A surface that mixes oily side chains with charges of both signs poses an awkward chemical problem: a binder has to cover the nonpolar parts without stranding a charge away from water. The site studied here, formed by helices and loops of a DUF2200 domain-containing protein from Lactobacillales, was such a surface, and the binder was an antibody Fv. All structures below, and all gains, losses and ties, came from computation rather than measurement.

Target sequence: MKEEVDEIICWLTGYSQTELEYQLQKQVTFEQFFAEAPVPNPSRSLITGVVCGVRVEDIEDNLMKEIRYLDKMIDELAKGKKMEKILRS

Starting design: VH: DVKLQESGGGLVQPGGSLKLSCAASGFTFSSYDMSWVRQTPEKRLEWVAYISAYSGDTYYPDTVKGRFTISRDNAKNTLYLQMNSLKEDTAMYYCARFYRSVGSPYRLDVWGAGTTVTVSS VL: DIQMTQSPSSLSASLGGKVTITCKASQDIEGDLAWYQHKPGKGPRLLIHYANRLQPGIPSRFSGSGSGRDYSFSISNLEPEDIATYYCLQEYGPLTFGGGTKLEIK

Predicted starting complex, target first:
Amino acid sequence: MKEEVDEIICWLTGYSQTELEYQLQKQVTFEQFFAEAPVPNPSRSLITGVVCGVRVEDIEDNLMKEIRYLDKMIDELAKGKKMEKILRS
Amino acid sequence: DVKLQESGGGLVQPGGSLKLSCAASGFTFSSYDMSWVRQTPEKRLEWVAYISAYSGDTYYPDTVKGRFTISRDNAKNTLYLQMNSLKEDTAMYYCARFYRSVGSPYRLDVWGAGTTVTVSS
Amino acid sequence: DIQMTQSPSSLSASLGGKVTITCKASQDIEGDLAWYQHKPGKGPRLLIHYANRLQPGIPSRFSGSGSGRDYSFSISNLEPEDIATYYCLQEYGPLTFGGGTKLEIK
């Protein structure tokens, strides 16, 4: 579970595992975390659907959209979707 | 432990306004998305408002959009629903929390006991 | 909007018996369905989430099943505390509820 969550985060943001662990130790805000992402994955725009009653693709605020991409992928993992389906290509 | 309690319901005339409150305790309120859901006199449940934990983004169904405003005060652990231009809005109003944890699907897990709004001419 | 058709609207059953309630969605909702118990004077109580996952603290005599558009909820070994109205909720799109099922014990 932790390994899969970290894989999702690294896919989404372009952080290496070491860079992710460094950001977590610094206790950065979500704003800083996404702002410092080295290579945001362009395939994240393929993430659609609903989390917490709200369609991810309809979100206008850039930071909130990134947070909801992550939330959607984590929810899919909890529902038992295979990683190859979660990590869009 | 986790508790939600609504207040501020009452009798109002058509076209009137009312503000509901929902006091939260037993969890880190600022970390959770919240919703208002109402139960009509016909016993139907209807979602009426949603607010995000982080940015305060809000969403409404067409039936209340433009008339209802959800807001939150994270310092006071309180959720609000401002209701304007009341018409066919008589219902029991509930606040509800979206459960959020790694390894578990998101869901509305905790609801308050509700507060009654009656719109009467 | 996703319409949820819940059946039956009311039913009576004996203590110790079993009841089954159904919800049909107007489209495939991929298992994003929850079941709630509602008693007068209290808020709705989450019983089942994601079609068949029992919420922590809920007795195993409650169960859920289904996929696609068709979902079922069952209570076995009925107890007096089970007198309530039951609702399904879909979370695949903007939240919509079934019409409710009032359960009485005869």

Binder residues are labelled HC (heavy chain) or LC (light chain), and unlabelled residues belong to the target. Numbering is sequential along each chain and follows no antibody scheme.

At the start, HC Y50, HC F98 and HC Y106 gathered around the target loop carrying C52. Salt bridges joined HC D33 to R68, HC R100 to D71 and LC D32 to K79. Each step introduced one or more mutations into the best design so far.

The first step was HC F98→I, in CDR-H3, where the phenylalanine lay against C52. Against the starting design, the predicted binding advantage went to the original, which was kept. The variant could not be placed reliably on the target. Isoleucine is nonpolar too, but perhaps too short and branched to replace a flat ring.

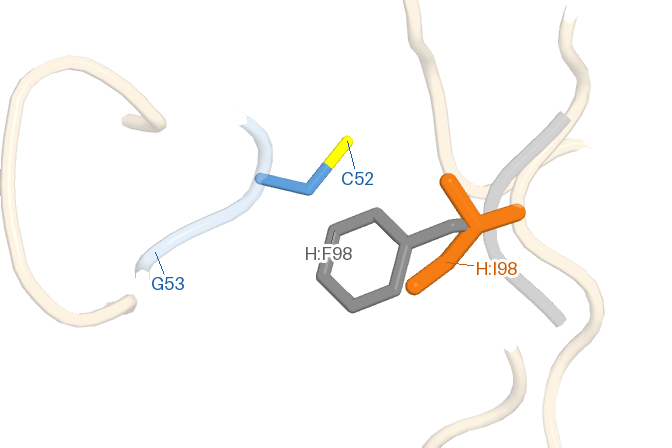
HC F98→I near target C52 and G53, with the old side chain in gray, the new one in orange and target residues in blue. In every panel, a dashed line is a polar contact in that particular model; only those that persist from model to model count as bonds in the text.

HC F98→W changed the same contact with C52. This form was predicted to grip the target more tightly and became the best design so far. Tryptophan kept the same partner, and its broader ring probably filled the space beside the cysteine more completely.

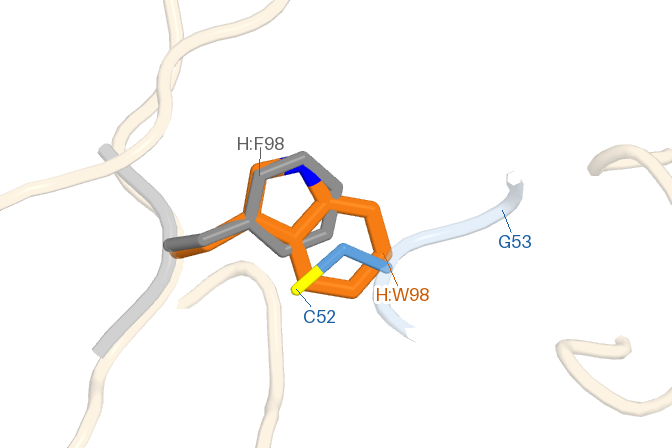
HC F98→W beside target C52 and G53.

Next came HC D57→L + LC Y92→H. The aspartate, in CDR-H2, rested on M64, while the tyrosine, in CDR-L3, only grazed V50 and R55. Our calculations indicated that the pair strongly favored complex formation, and both were carried forward. HC L57 reached I59 as well as M64, LC H92 remained peripheral, and HC W47 took over from LC L95 against G53. Replacing a carboxylate with a hydrocarbon on a nonpolar patch was a plausible explanation, although this step did not separate the two mutations.

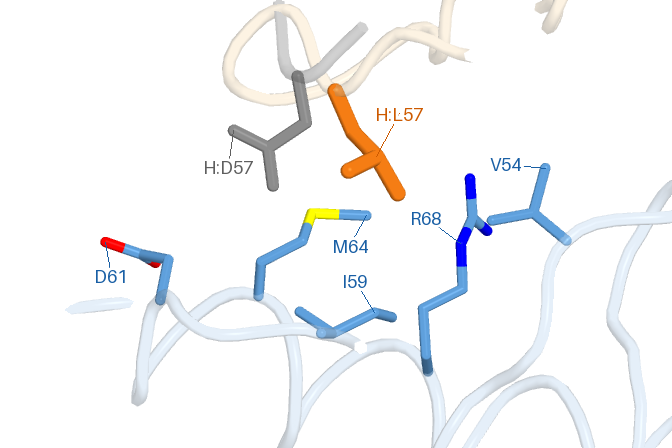
HC D57→L with target V54, I59, D61, M64 and R68.

HC S52→D + LC Y50→V altered a serine at the fringe of M64 and R68 and a tyrosine lying along K79. The best design so far held the advantage in predicted binding. This was despite HC D52 touching M64 and forming a salt bridge with R68, while LC V50 still met K79. The new ion pair may not have repaid the cost of shedding water, or valine may have covered the lysine less well.

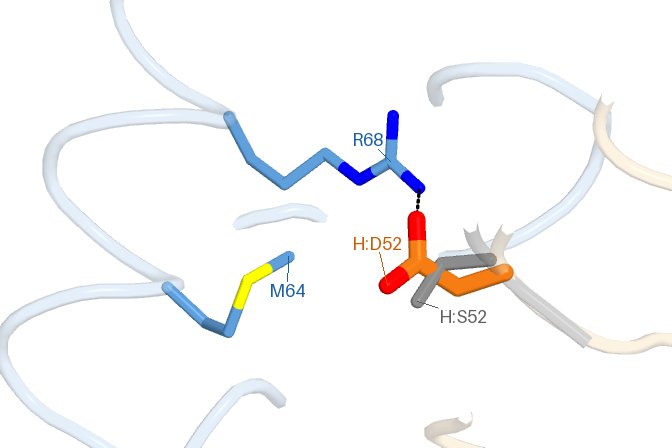
HC S52→D near target M64 and R68.

The following step combined HC W98→I + HC V102→F + HC G103→M + LC E91→F. The tryptophan sat on C52 and the valine on M1; the glycine skimmed M1 and A78, and the glutamate V50. This form was predicted to grip far less tightly and was dropped. No dependable complex emerged. Isoleucine at HC 98 had already been unfavorable alone, so little could be concluded about the other three mutations.

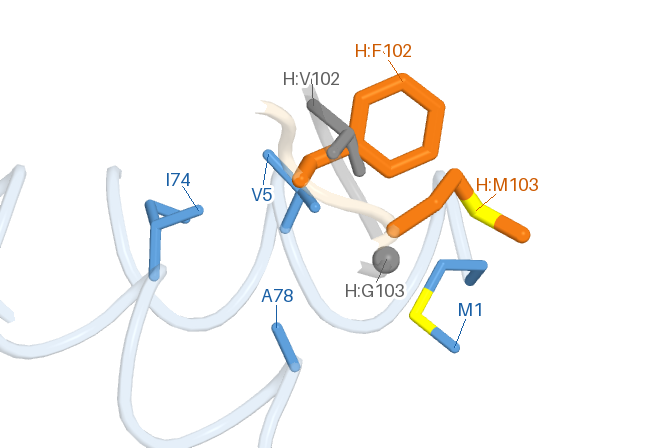
HC V102→F + HC G103→M with target M1, V5, I74 and A78.

HC L57→A shortened the side chain that covered I59 and M64. Our calculations indicated that this strongly disfavored complex formation, so leucine stayed. Alanine made no lasting contact, and HC W47 lost G53. As a single mutation, this showed that the leucine mattered in the model, presumably because it was long enough to reach the nonpolar patch.

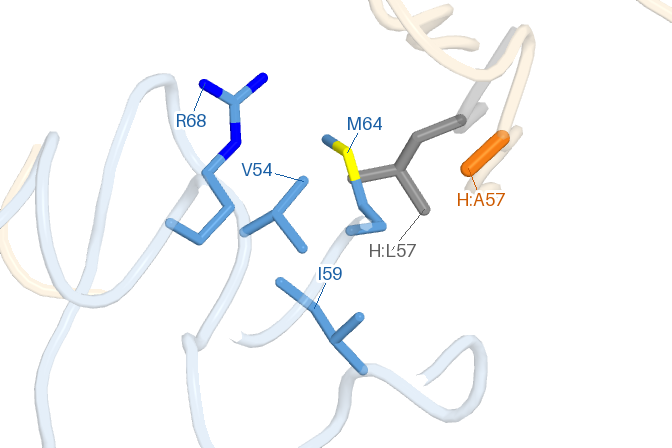
HC L57→A with target V54, I59, M64 and R68.

HC L57→Y + HC W98→L + HC R100→L + HC P105→A came next. The original residues touched, in order, I59 and M64; C52; D71, with the like-charged R68 nearby; and A78 and K79. In predicted binding, the best design so far won by a wide margin. The variant had no trustworthy docked arrangement. Losing the ring at HC 98 was one candidate cause, but any of the four mutations could have contributed.

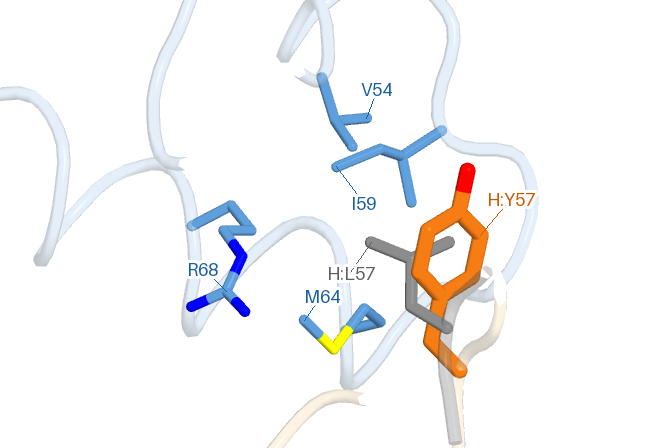
HC L57→Y with target V54, I59, M64 and R68.

LC A51→T changed a CDR-L2 residue that had no persistent contact with the target. The threonine form was predicted to grip about as tightly and was not adopted at this step. Threonine also stayed clear of the target, which probably explained the indifference.

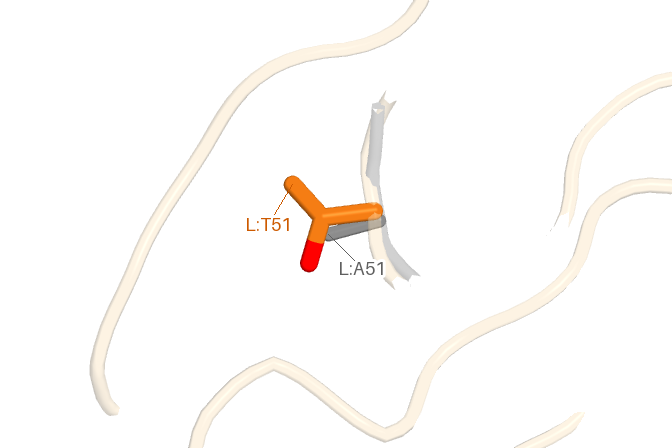
LC A51→T, with no target residue close enough to be drawn.

In HC W98→S + LC E91→L + LC H92→Y + LC G93→E, the tryptophan had covered C52. The three CDR-L3 residues had brushed V50, with LC H92 and LC G93 also near R55, and the glycine near G53. Our calculations indicated that the set strongly disfavored complex formation, and it was discarded. The binding geometry became uncertain. A small polar serine seemed a poor substitute for the ring, though the light-chain mutations may have added to the loss.

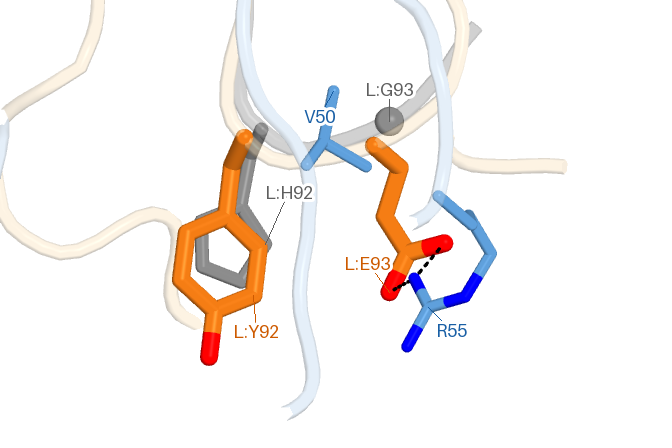
LC G93→E + LC H92→Y near target V50 and R55.

LC G93→E was then made alone, at the glycine bordering V50, G53 and R55. Against the best design so far, the variant came second in predicted binding, and glycine was retained. The glutamate did form a salt bridge with R55, while contact with G53 passed from HC W47 back to LC L95. An exposed ion pair is often worth little, and giving up glycine may have disturbed the loop's fit.

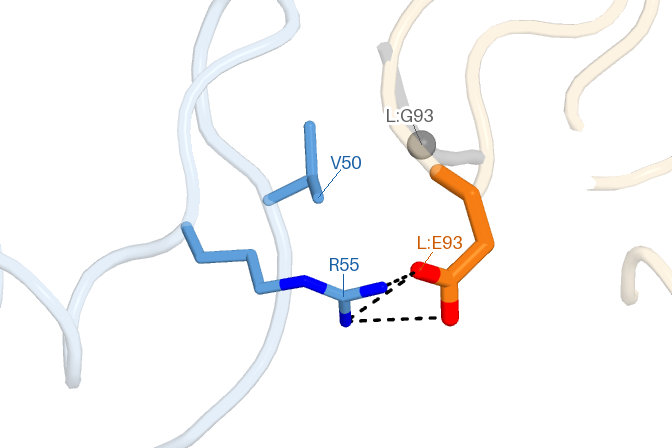
LC G93→E near target V50 and R55.

HC Y106→H + LC D32→N changed two well-connected residues. The tyrosine lay against V51, C52, D71 and D75, hydrogen-bonded to the backbone of D71, and used its own backbone to bond to D75. The aspartate paired with K79. This form was predicted to grip much less tightly and was set aside.

Histidine kept C52 and D75 but lost V51 and D71, and asparagine offered K79 only a hydrogen bond. LC H92 gained a backbone hydrogen bond with R55, but HC W47 left G53 and a salt bridge between LC E30 and K81 disappeared. The shorter ring and the missing charge were both plausible causes.

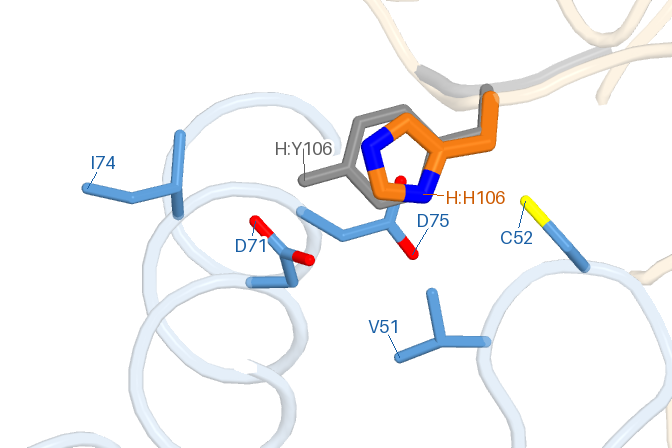
HC Y106→H with target V51, C52, D71, I74 and D75.

The next combination was HC S52→I + HC Y54→F + LC Y50→N + LC R53→Y. The serine barely reached M64 and R68, and HC Y54 leaned on F30, L63 and I67. LC Y50 flanked K79, and LC R53 hydrogen-bonded to the backbone of A78 and K79. Our calculations indicated that these mutations strongly disfavored complex formation, and none was kept. With no reliable structure and both sides of the interface altered, the cause could not be located.

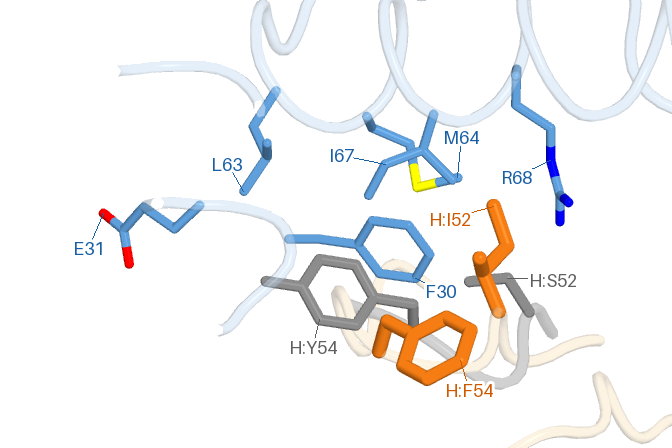
HC Y54→F + HC S52→I with target F30, E31, L63, M64, I67 and R68.

HC S52→A + HC Y99→L + HC R100→M + LC A51→T followed. The serine lay at the edge of M64 and R68, and neither HC Y99 nor LC A51 held a steady contact. The arginine paired with D71 but sat close to the positive R68. Here the predicted binding advantage went to the variant, which became the best design so far with all four mutations.

HC M100 settled against C52 and D71, while the other three new residues made little or no contact. HC S55 gained M64, and HC Y106 relinquished C52. Relief of repulsion from R68, together with new packing, may have outweighed the lost salt bridge, but the methionine was not tested alone.

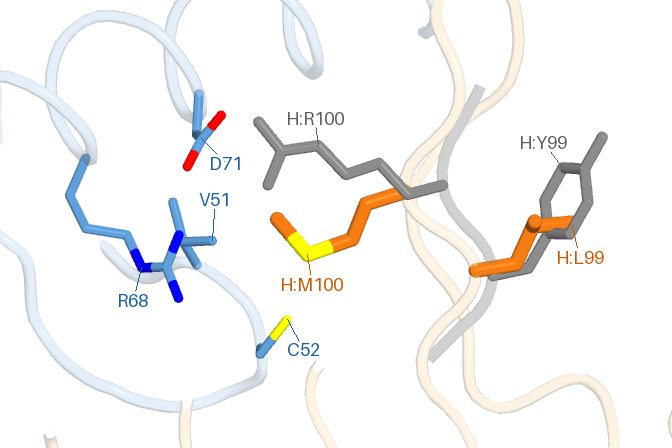
HC R100→M + HC Y99→L with target V51, C52, R68 and D71.

HC L57→M + HC P105→L replaced the leucine on I59 and M64 and the proline on A78 and K79. This form was predicted to grip far less tightly and was not kept. Both new residues retained those partners, but HC D33 lost a contact with C52, HC M100 lost D71, and the hydrogen bond from HC Y106 to D71 no longer went to its backbone. Removing the rigid proline might have shifted CDR-H3, although the contacts did not explain so large a drop.

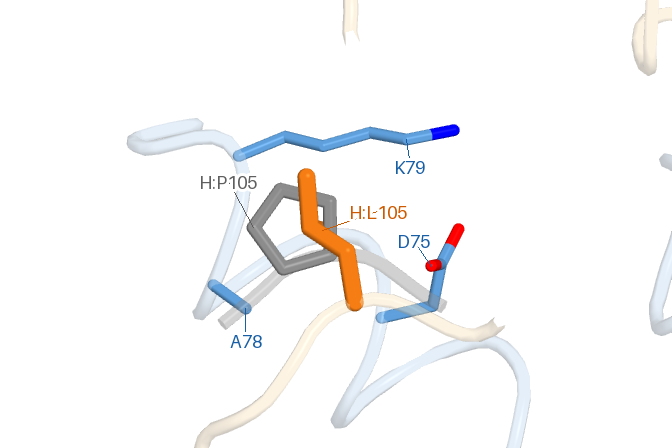
HC P105→L near target D75, A78 and K79.

HC Y50→F + HC Y54→L + HC W98→I + LC Y50→D changed four aromatic residues. HC Y50 touched C52 and V54 and hydrogen-bonded to R68; HC Y54 met F30, L63 and I67; HC W98 covered C52; and LC Y50 lay along K79. Our calculations indicated that the set strongly disfavored complex formation, so it was dropped. No convincing bound structure was obtained. The earlier result for isoleucine at HC 98 suggested one cause, leaving the other mutations unresolved.

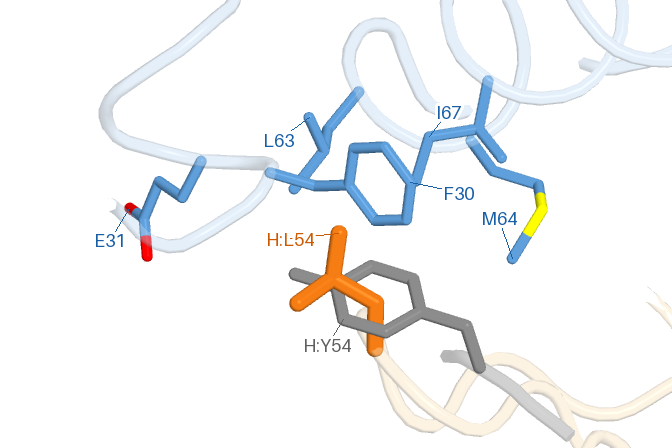
HC Y54→L with target F30, E31, L63, M64 and I67.

HC W98→F restored the original residue against C52. Predicted binding favored the best design so far, and tryptophan stayed. Phenylalanine still touched C52, but HC M100 lost D71. The larger ring had now been preferred in two backgrounds, perhaps because it also supported neighboring CDR-H3 residues.

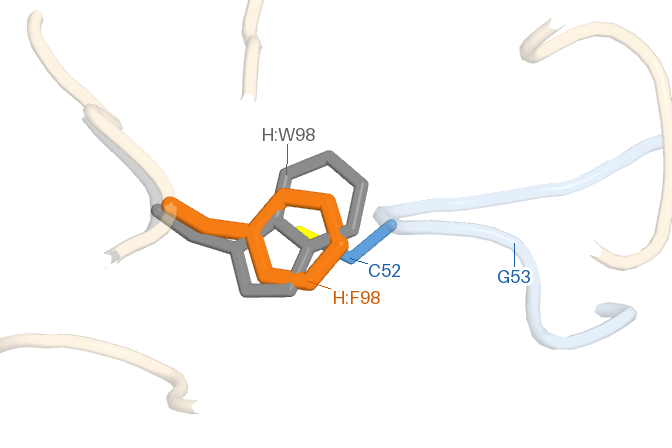
HC W98→F beside target C52 and G53.

HC Y54→K replaced the ring resting on F30, L63 and I67. The lysine form was predicted to grip about as tightly, and tyrosine was retained. Of those partners lysine kept only F30, and HC D33 lost C52. The tie suggested that this patch contributed less than its contacts implied.

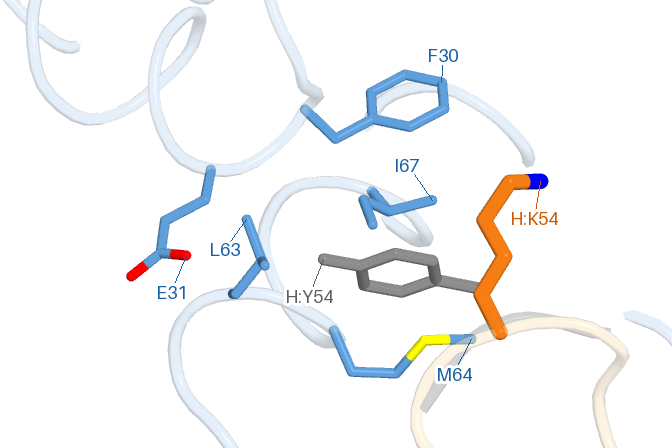
HC Y54→K with target F30, E31, L63, M64 and I67.

The best design overall carried HC S52→A + HC D57→L + HC F98→W + HC Y99→L + HC R100→M + LC A51→T + LC Y92→H. Its interface was modelled with confidence, and it was predicted to bind far better than the start.

Final design: VH: DVKLQESGGGLVQPGGSLKLSCAASGFTFSSYDMSWVRQTPEKRLEWVAYIAAYSGLTYYPDTVKGRFTISRDNAKNTLYLQMNSLKEDTAMYYCARWLMSVGSPYRLDVWGAGTTVTVSS VL: DIQMTQSPSSLSASLGGKVTITCKASQDIEGDLAWYQHKPGKGPRLLIHYTNRLQPGIPSRFSGSGSGRDYSFSISNLEPEDIATYYCLQEHGPLTFGGGTKLEIK

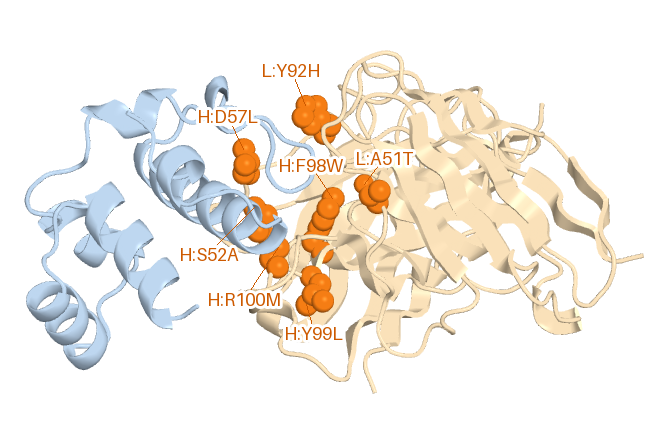
The whole final complex, with the target in pale blue, the binder in pale orange and side chains that differ from the start as orange spheres.

For this target, the predictions most clearly favored a large aromatic ring at HC 98 against C52, with tryptophan ahead of phenylalanine, and a leucine at HC 57 spanning I59 and M64. On evidence from combined mutations, they also favored a neutral methionine at HC 100 near R68 and D71, tyrosine at HC 106 beside D71 and D75, proline at HC 105, and aspartate at LC 32 facing K79. HC D33 and HC Y50 supplied polar partners for R68, though neither was tested alone. HC 54 tolerated lysine, and LC 51 threonine.

The predictions argued against small or aliphatic side chains at HC 98, against shortening HC 57 to alanine, and against adding an acid merely because an arginine was within reach: both variants that formed such a salt bridge scored as weaker predicted binders. Overall, they favored well-fitted nonpolar packing around C52, I59 and M64, with the existing polar contacts to R68, D75 and K79 left in place.